The target was a DoxX-like protein from Actinomycetes, or possibly one domain of it. Its site lay along helices rich in small and hydrophobic side chains, with a few charged residues among them.

Target sequence: MMLRLAGLVIAGTGAAHFAAPELFNPITKAAFPENTREWTYGVGAVEVALGLAVTSKKTRLLGLAGTAGYAYWLTSRVRAGRAEG

The starting design was an 86-residue minibinder that met this surface with two helices.

Starting sequence: PSPSEREEEKAATRKLMVLLTVHMGVFMGPHQVMADQLKYEVENAPEDSDETRDAKRRIVPGFEAALALQSEVFKDLIAGLKAKLN

Predicted complex (target, then binder):
Amino acid sequence: MMLRLAGLVIAGTGAAHFAAPELFNPITKAAFPENTREWTYGVGAVEVALGLAVTSKKTRLLGLAGTAGYAYWLTSRVRAGRAEG
Amino acid sequence: PSPSEREEEKAATRKLMVLLTVHMGVFMGPHQVMADQLKYEVENAPEDSDETRDAKRRIVPGFEAALALQSEVFKDLIAGLKAKLN
């Protein structure tokens, strides 16, 4: 139950990128200053896929590994953009 | 910039701080739950095959690294935005 709920929260957050991208575009810009809106939709799609994968026992382990990798990658990209040299 | 533009920048900065804070809370919370549950299951899921348990054991550090980095970056982003409000 706990993992399924966490997966649903992530998938819901991902879906929110499509419903209200204006809430996410400013944050996405930190990681992707060019083509920000396209990346907001892309990030949302990835989060939906990963969150839903976690909700199913068949794909849960893959979803968890992917979520950890995705979270690290996205956050490291934000940090790289701020470091600028 | 003009005084009007400066006020608009501050308002936008405040909105971004709120959005960032909410987003990071909603984003990090599930990751913390996932890490905690996986750590629990490594020790407390006898139905798992050895292969599955090994995979869970390897994923936990990935979540912990991501959470640590998220915390570091969030603090840095907030500090930068706060500086713009002065």

Every structure and every effect on binding came from a prediction model's assessment of the interface, and none was measured. Each variant was made from, and compared with, the best design so far, called the parent sequence.

## Variant 1: L16F and V73T

On the binder's first helix, L16 rested against target P26. On its second, V73 met target T75, V78 and R79. Substituting both was predicted to be harmless, but no improvement, so the parent stayed. F16 additionally reached target I27, while T73 gave up V78 and hydrogen-bonded to R79. Binder D76 also gained a salt bridge to R79, so gains and losses may have balanced.

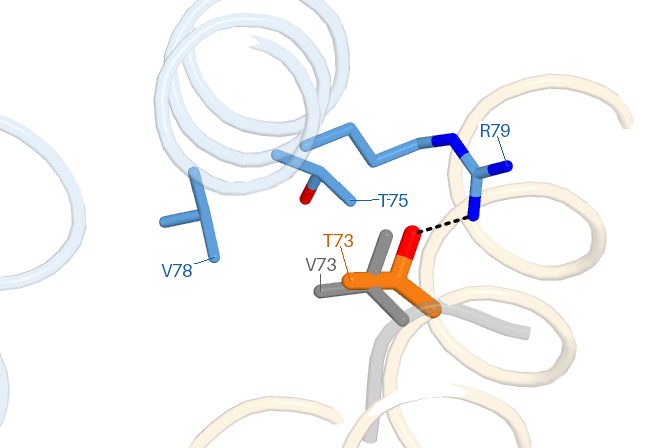
V73T beside target T75, V78 and R79, with the old side chain gray, the new one orange and target residues blue. Each close-up shows one of several predicted models, with close polar atoms joined by dashes; the text counts only contacts that most of the models share.

## Variant 2: L16R and L19V

These substitutions replaced L16, against target P26, and L19, which grazed target L23. The variant performed like the parent in silico and was set aside. Neither new residue held a contact, and binder F27 left target A71, suggesting that these contacts contributed little.

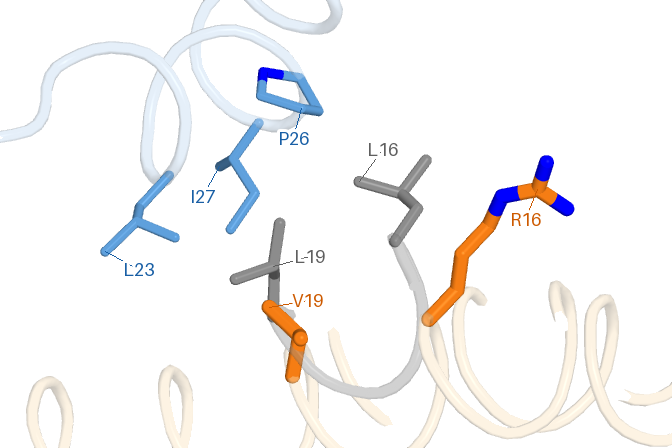
L16R and L19V near target L23, P26 and I27.

## Variant 3: M34T and L38M

Binder M34 nestled among target L3, A6, I10, V54 and L64, and L38 also leaned on L64. This pair was predicted to be very harmful, and the model could not place the binder reliably. A short, polar threonine would probably underfill the hydrophobic patch, though L38M may have shared the blame.

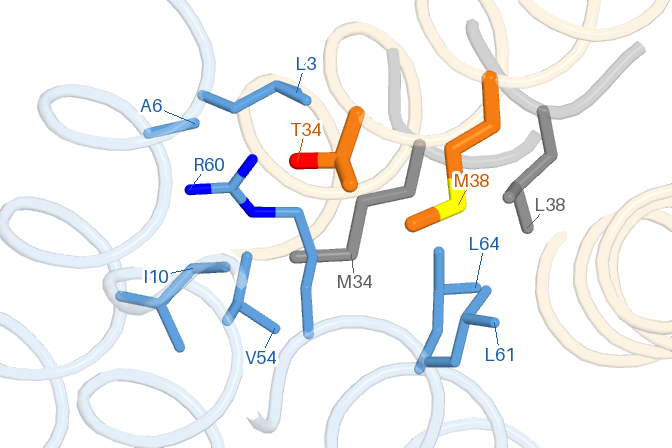
M34T and L38M amid target L3, A6, I10, V54 and L64.

## Variant 4: M17I and V26F

Binder M17 had no lasting contact with the target, and V26 brushed target V9 and T13. The variant was a better predicted binder and became the parent sequence. I17 stayed off the target and F26 only skimmed V9, so the contacts did not explain the gain.

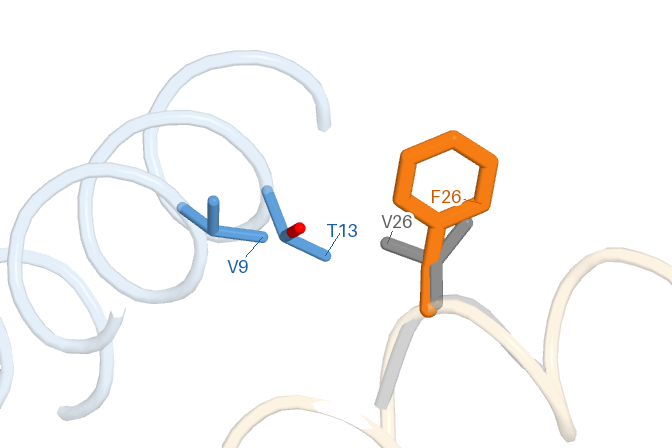
V26F near target V9 and T13.

## Variant 5: M24F and V33F

Binder M24 lay away from the interface, whereas V33 sat against target M2 and A6. With phenylalanine at both positions, the design underperformed in silico and was dropped. F33 added target L3 and binder L19 gained target I27, but binder P30 lost A6. The bulky ring at 33 may have nudged the helix out of its close fit.

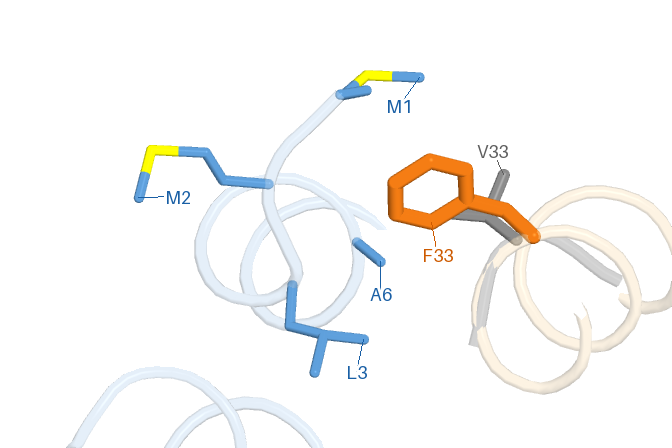
V33F beside target M2, L3 and A6.

## Variant 6: E8A and H23R

Binder E8 made no persistent target contact, and H23 lay against target F24 and I27. These substitutions were predicted to destabilize the complex and were not kept. R23 retained both neighbors and even formed a salt bridge with target E47. Perhaps confining a charge beside hydrophobic residues cost more than the bridge repaid, but E8A was not tested alone.

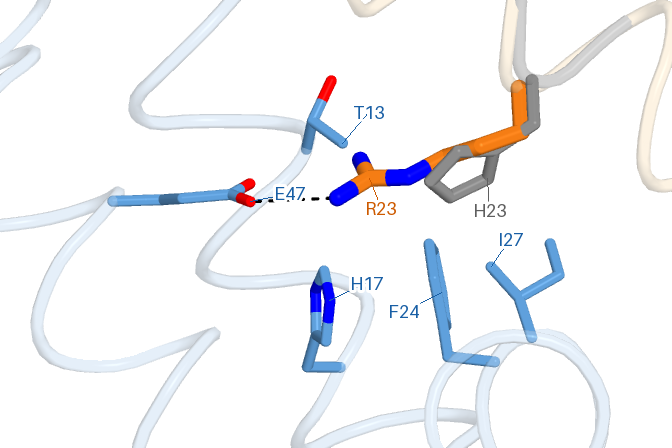
H23R with target F24, I27 and E47.

## Variant 7: H23F and Q70T

Here H23, against target F24 and I27, changed along with Q70, which touched target T75. By the model, the variant was far less likely to bind, and its position was uncertain. Histidine's size and polarity may have suited position 23, or the branched threonine may have disturbed the second helix.

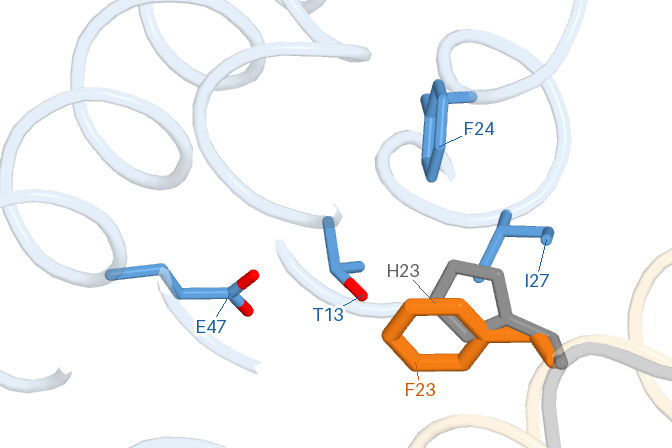
H23F near target F24, I27 and E47.

## Variant 8: V33F and Y40E

V33, beside target M2 and A6, again became phenylalanine, this time with a substitution at Y40, which was off the interface. The result was a poorer predicted binder, and the parent stood. F33 kept valine's neighbors, but binder P30 once more lost target A6. The same loss with a different partner substitution pointed toward the ring as the cause.

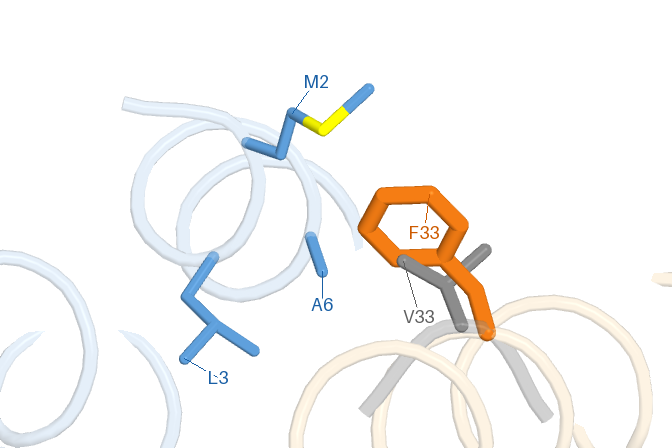
V33F near target M2, L3 and A6.

## Variant 9: F63L and L69M

On the second helix, F63 covered target L64, T67 and A68, and L69 fitted among target Y72, T75, S76 and R79. The variant badly underperformed in silico, yielding no trustworthy complex. Both replacements were hydrophobic, so shape probably mattered at one or both positions.

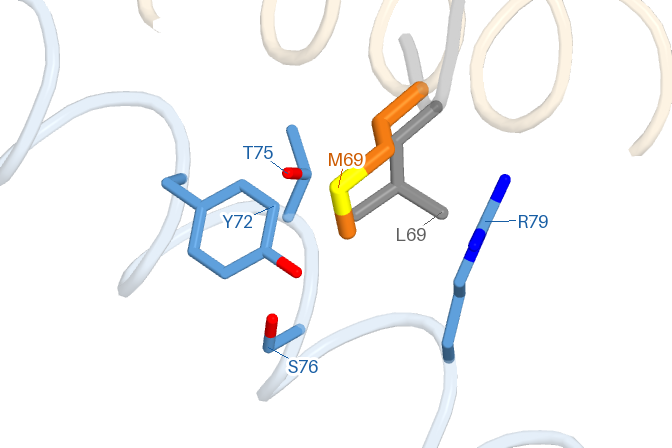
L69M among target Y72, T75, S76 and R79.

## Variant 10: I59W and D76Y

Binder I59 lay against target L64 and A65, while D76 formed a salt bridge with target R82. Introducing aromatic rings at both was predicted to be severely harmful, and no dependable binding arrangement emerged. Tryptophan may have been too large for its space, and tyrosine lacked the charge to pair with R82.

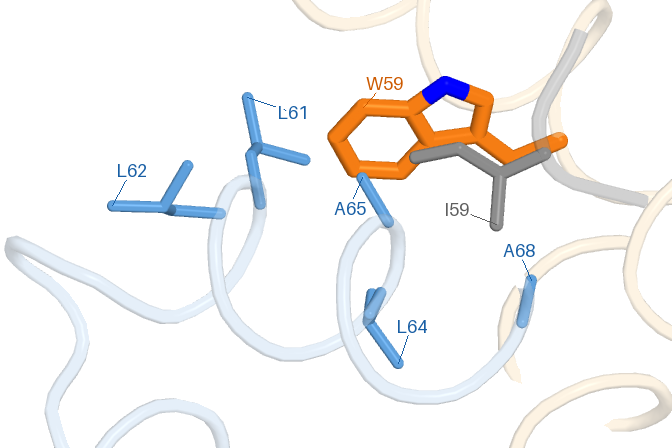
I59W beside target L61, L64, A65 and A68.

## Variant 11: F63Y and D76S

These substitutions added a hydroxyl to F63, over target L64, T67 and A68, and removed the charge that paired D76 with target R82. The model found binding much less likely and could not settle on a placement. A buried hydroxyl, a lost salt bridge or both could have been responsible.

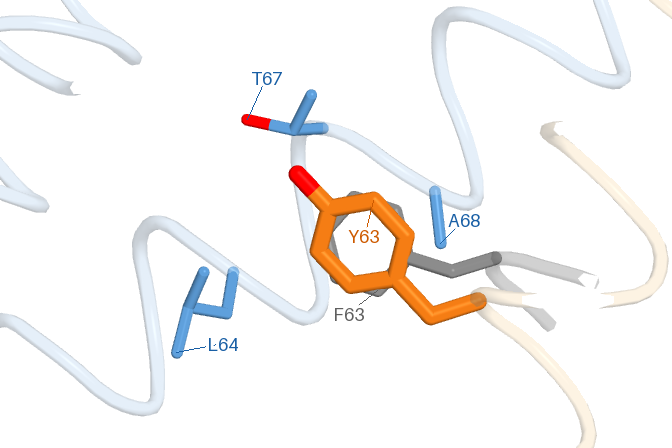
F63Y against target L64, T67 and A68.

## Variant 12: L16N and Q70H

Binder L16 touched target P26, and Q70 touched target T75. The change was predicted to be neutral, leaving the parent in place. N16 still met P26, while H70 only grazed T75. Elsewhere, binder L19 and L20 reached P26, H31 reached target T67, and F27 left target Y70. Having accepted aromatic, charged and polar residues, position 16 appeared undemanding.

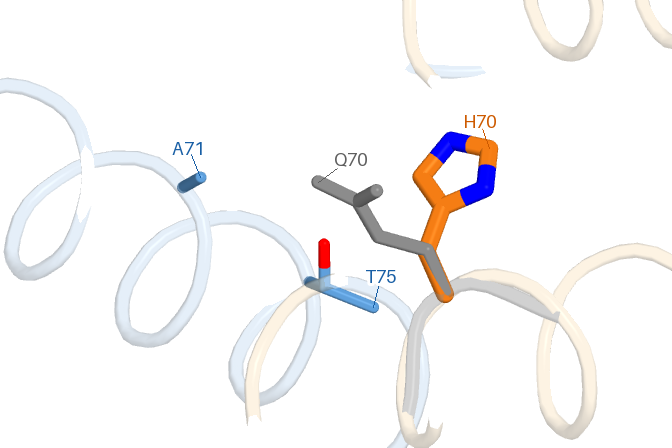
Q70H near target A71 and T75.

## Variant 13: F63I and L69K

F63, over target L64, T67 and A68, became smaller and branched, while L69, among target Y72, T75, S76 and R79, became charged. This was a far poorer predicted binder, with no reliable placement. Isoleucine probably could not match the ring's coverage, and lysine would have brought a positive charge close to R79.

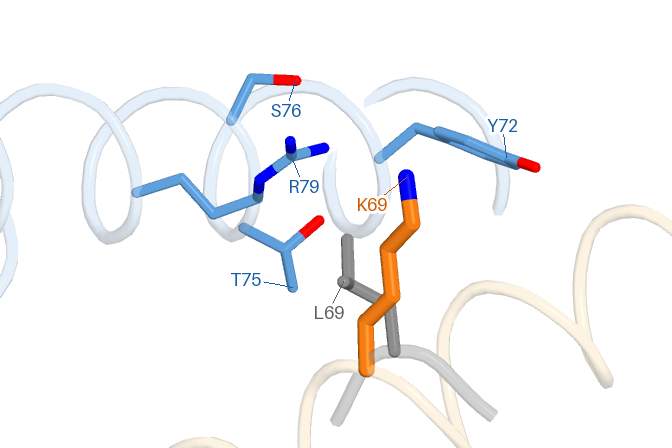
L69K among target Y72, T75, S76 and R79.

## Variant 14: T13I and F27Q

Binder T13 had no stable target contact, and F27 leaned on target Y70. The variant strongly outperformed the parent in silico and replaced it. I13 remained off the target, but Q27 formed a hydrogen bond with target E47. A neutral amide plausibly satisfied that carboxylate in a way a phenyl ring could not, although T13I may also have contributed.

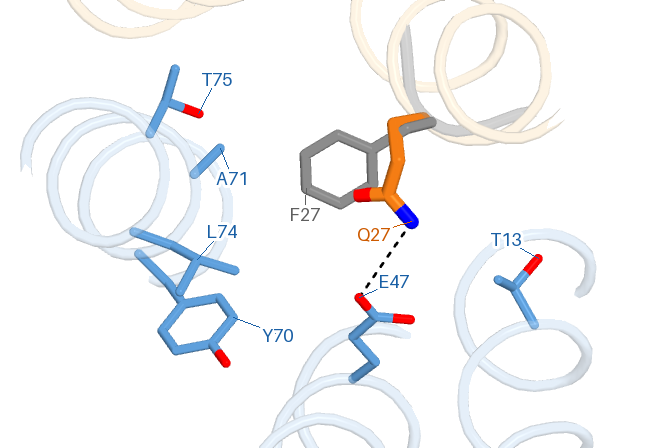
F27Q with target E47, Y70 and A71.

## Variant 15: E41K and L69I

Binder E41 skimmed target L3, and L69 sat among target Y72, T75, S76 and R79. The pair was predicted to destabilize the complex greatly, leaving its geometry unresolved and the parent unchanged. Isoleucine branches closer to the backbone than leucine and may have fitted poorly, though the charge reversal at 41 could also have mattered.

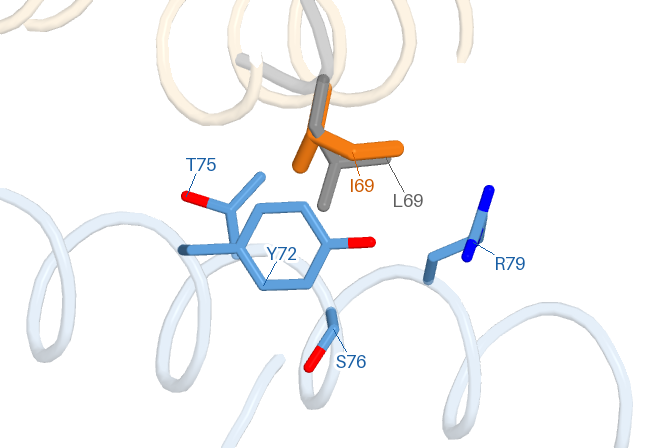
L69I, overlaid on the earlier design's pose, with target Y72, T75, S76 and R79.

## Variant 16: A66Y and D76Q

The small A66 lay close to target A71 and Y72, and D76 paired with target R82. Together these substitutions were predicted to be very harmful and were discarded. Y66 kept only A71, and Q76 merely brushed R82. Binder E72 also lost its salt bridge to target R79, and L77 lost R82. Tyrosine may have wedged the helices apart just as a charge holding them was removed.

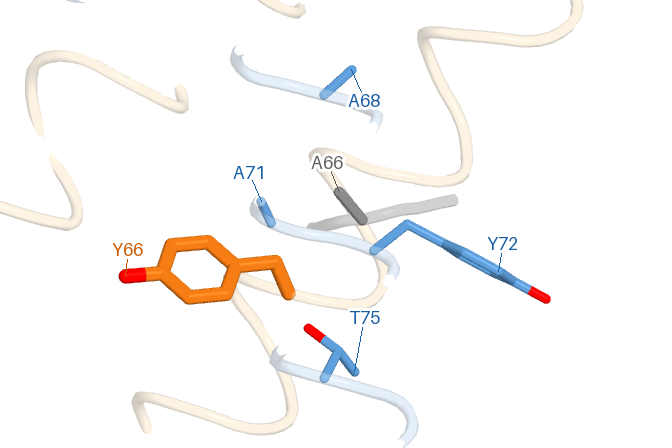
A66Y beside target A68, A71, Y72 and T75.

## Variant 17: H31V and K56L

Binder H31 lightly touched target I10, T67 and A71, while K56 lay along target L61. By the model, this more hydrophobic variant was much less likely to bind, and it could not be placed with confidence. The modest original contacts did not explain so large a loss.

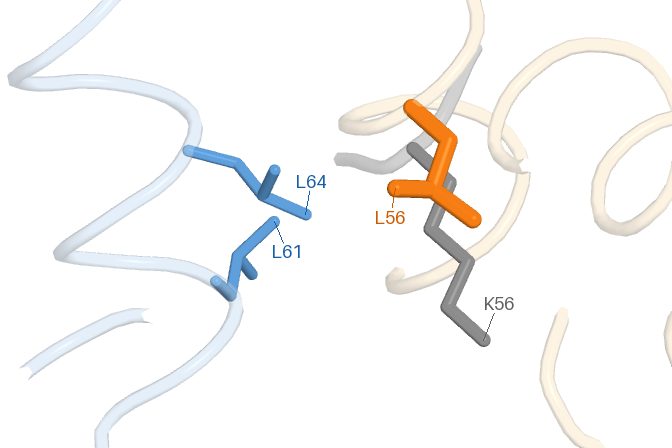
K56L near target L61 and L64.

## Variant 18: P30G and I59A

Binder P30 fitted against target A6, V9 and I10, and I59 against target L64 and A65. Trimming both gave a much poorer predicted binder with no credible placement. The smaller residues probably left gaps, and glycine would also have loosened a backbone that proline had constrained.

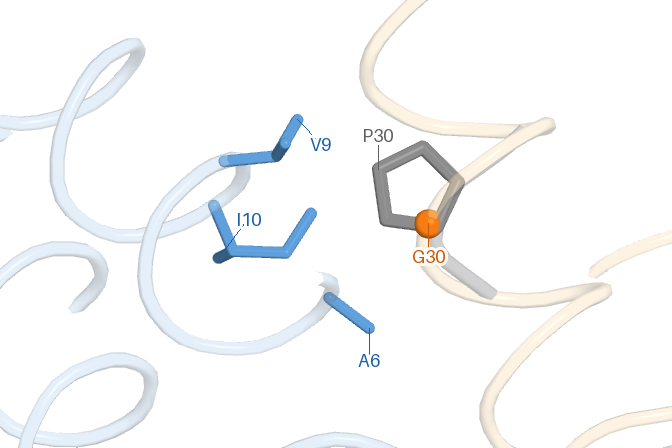
P30G beside target A6, V9 and I10.

## Variant 19: V33K and L77W

Binder V33 rested on target M2 and A6, and L77 on target R82. These substitutions were predicted to be helpful and were carried forward. K33 only grazed M2, and binder H23 lost target F24, but W77 spread across target I27, A30, V78 and R82. The broad indole, bridging separate parts of the target, was the likelier source of the gain, though it was not tested alone.

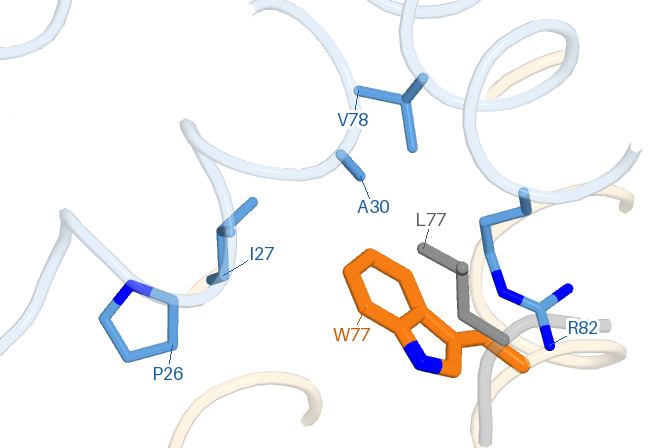
L77W with target I27, A30, V78 and R82.

## What the predictions favored

The best design overall carried T13I, M17I, V26F, F27Q, V33K and L77W. It was a far better predicted binder than the start, with a confidently modelled interface.

Final sequence: PSPSEREEEKAAIRKLIVLLTVHMGFQMGPHQKMADQLKYEVENAPEDSDETRDAKRRIVPGFEAALALQSEVFKDWIAGLKAKLN

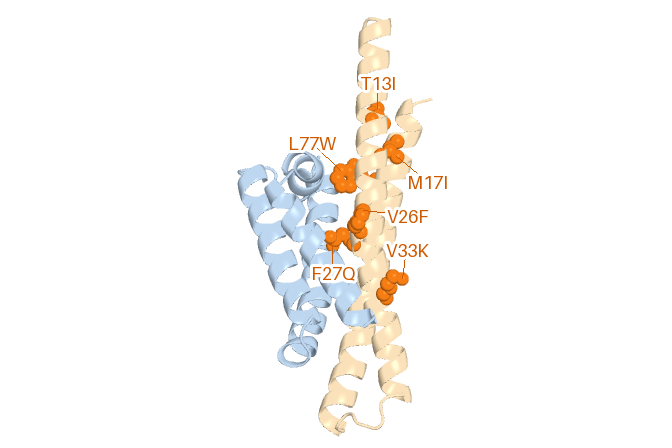
The final complex, with the target pale blue, the binder pale orange and side chains that differ from the start as orange spheres.

Because substitutions came in pairs, the preferences at single positions remained inferences. The predictions favored a closely fitted hydrophobic core. On the binder's first helix, that meant rigid P30 against target A6, V9 and I10, with long M34 and neighboring L38 at the patch around target L64. On the second, it meant mid-sized I59, aromatic F63, small A66 and leucine at 69, following the target helix from L64 to R79.

Around that core, they favored a neutral hydrogen-bond donor at binder position 27 for target E47, histidine at 23, acidic residues at 72 and 76 for target R79 and R82, and a broad aromatic at 77 reaching target I27 and A30. Binder position 16 was permissive.

They argued against phenylalanine at binder position 33, bulk at 59 or 66, shrinking 30, 34 or 59, and removing the charge at 76, and they gave reason to leave H31 and K56 alone. Even conservative replacements at 63 and 69 accompanied large predicted losses, so the model appeared to favor the particular shape of those side chains as well as their hydrophobicity.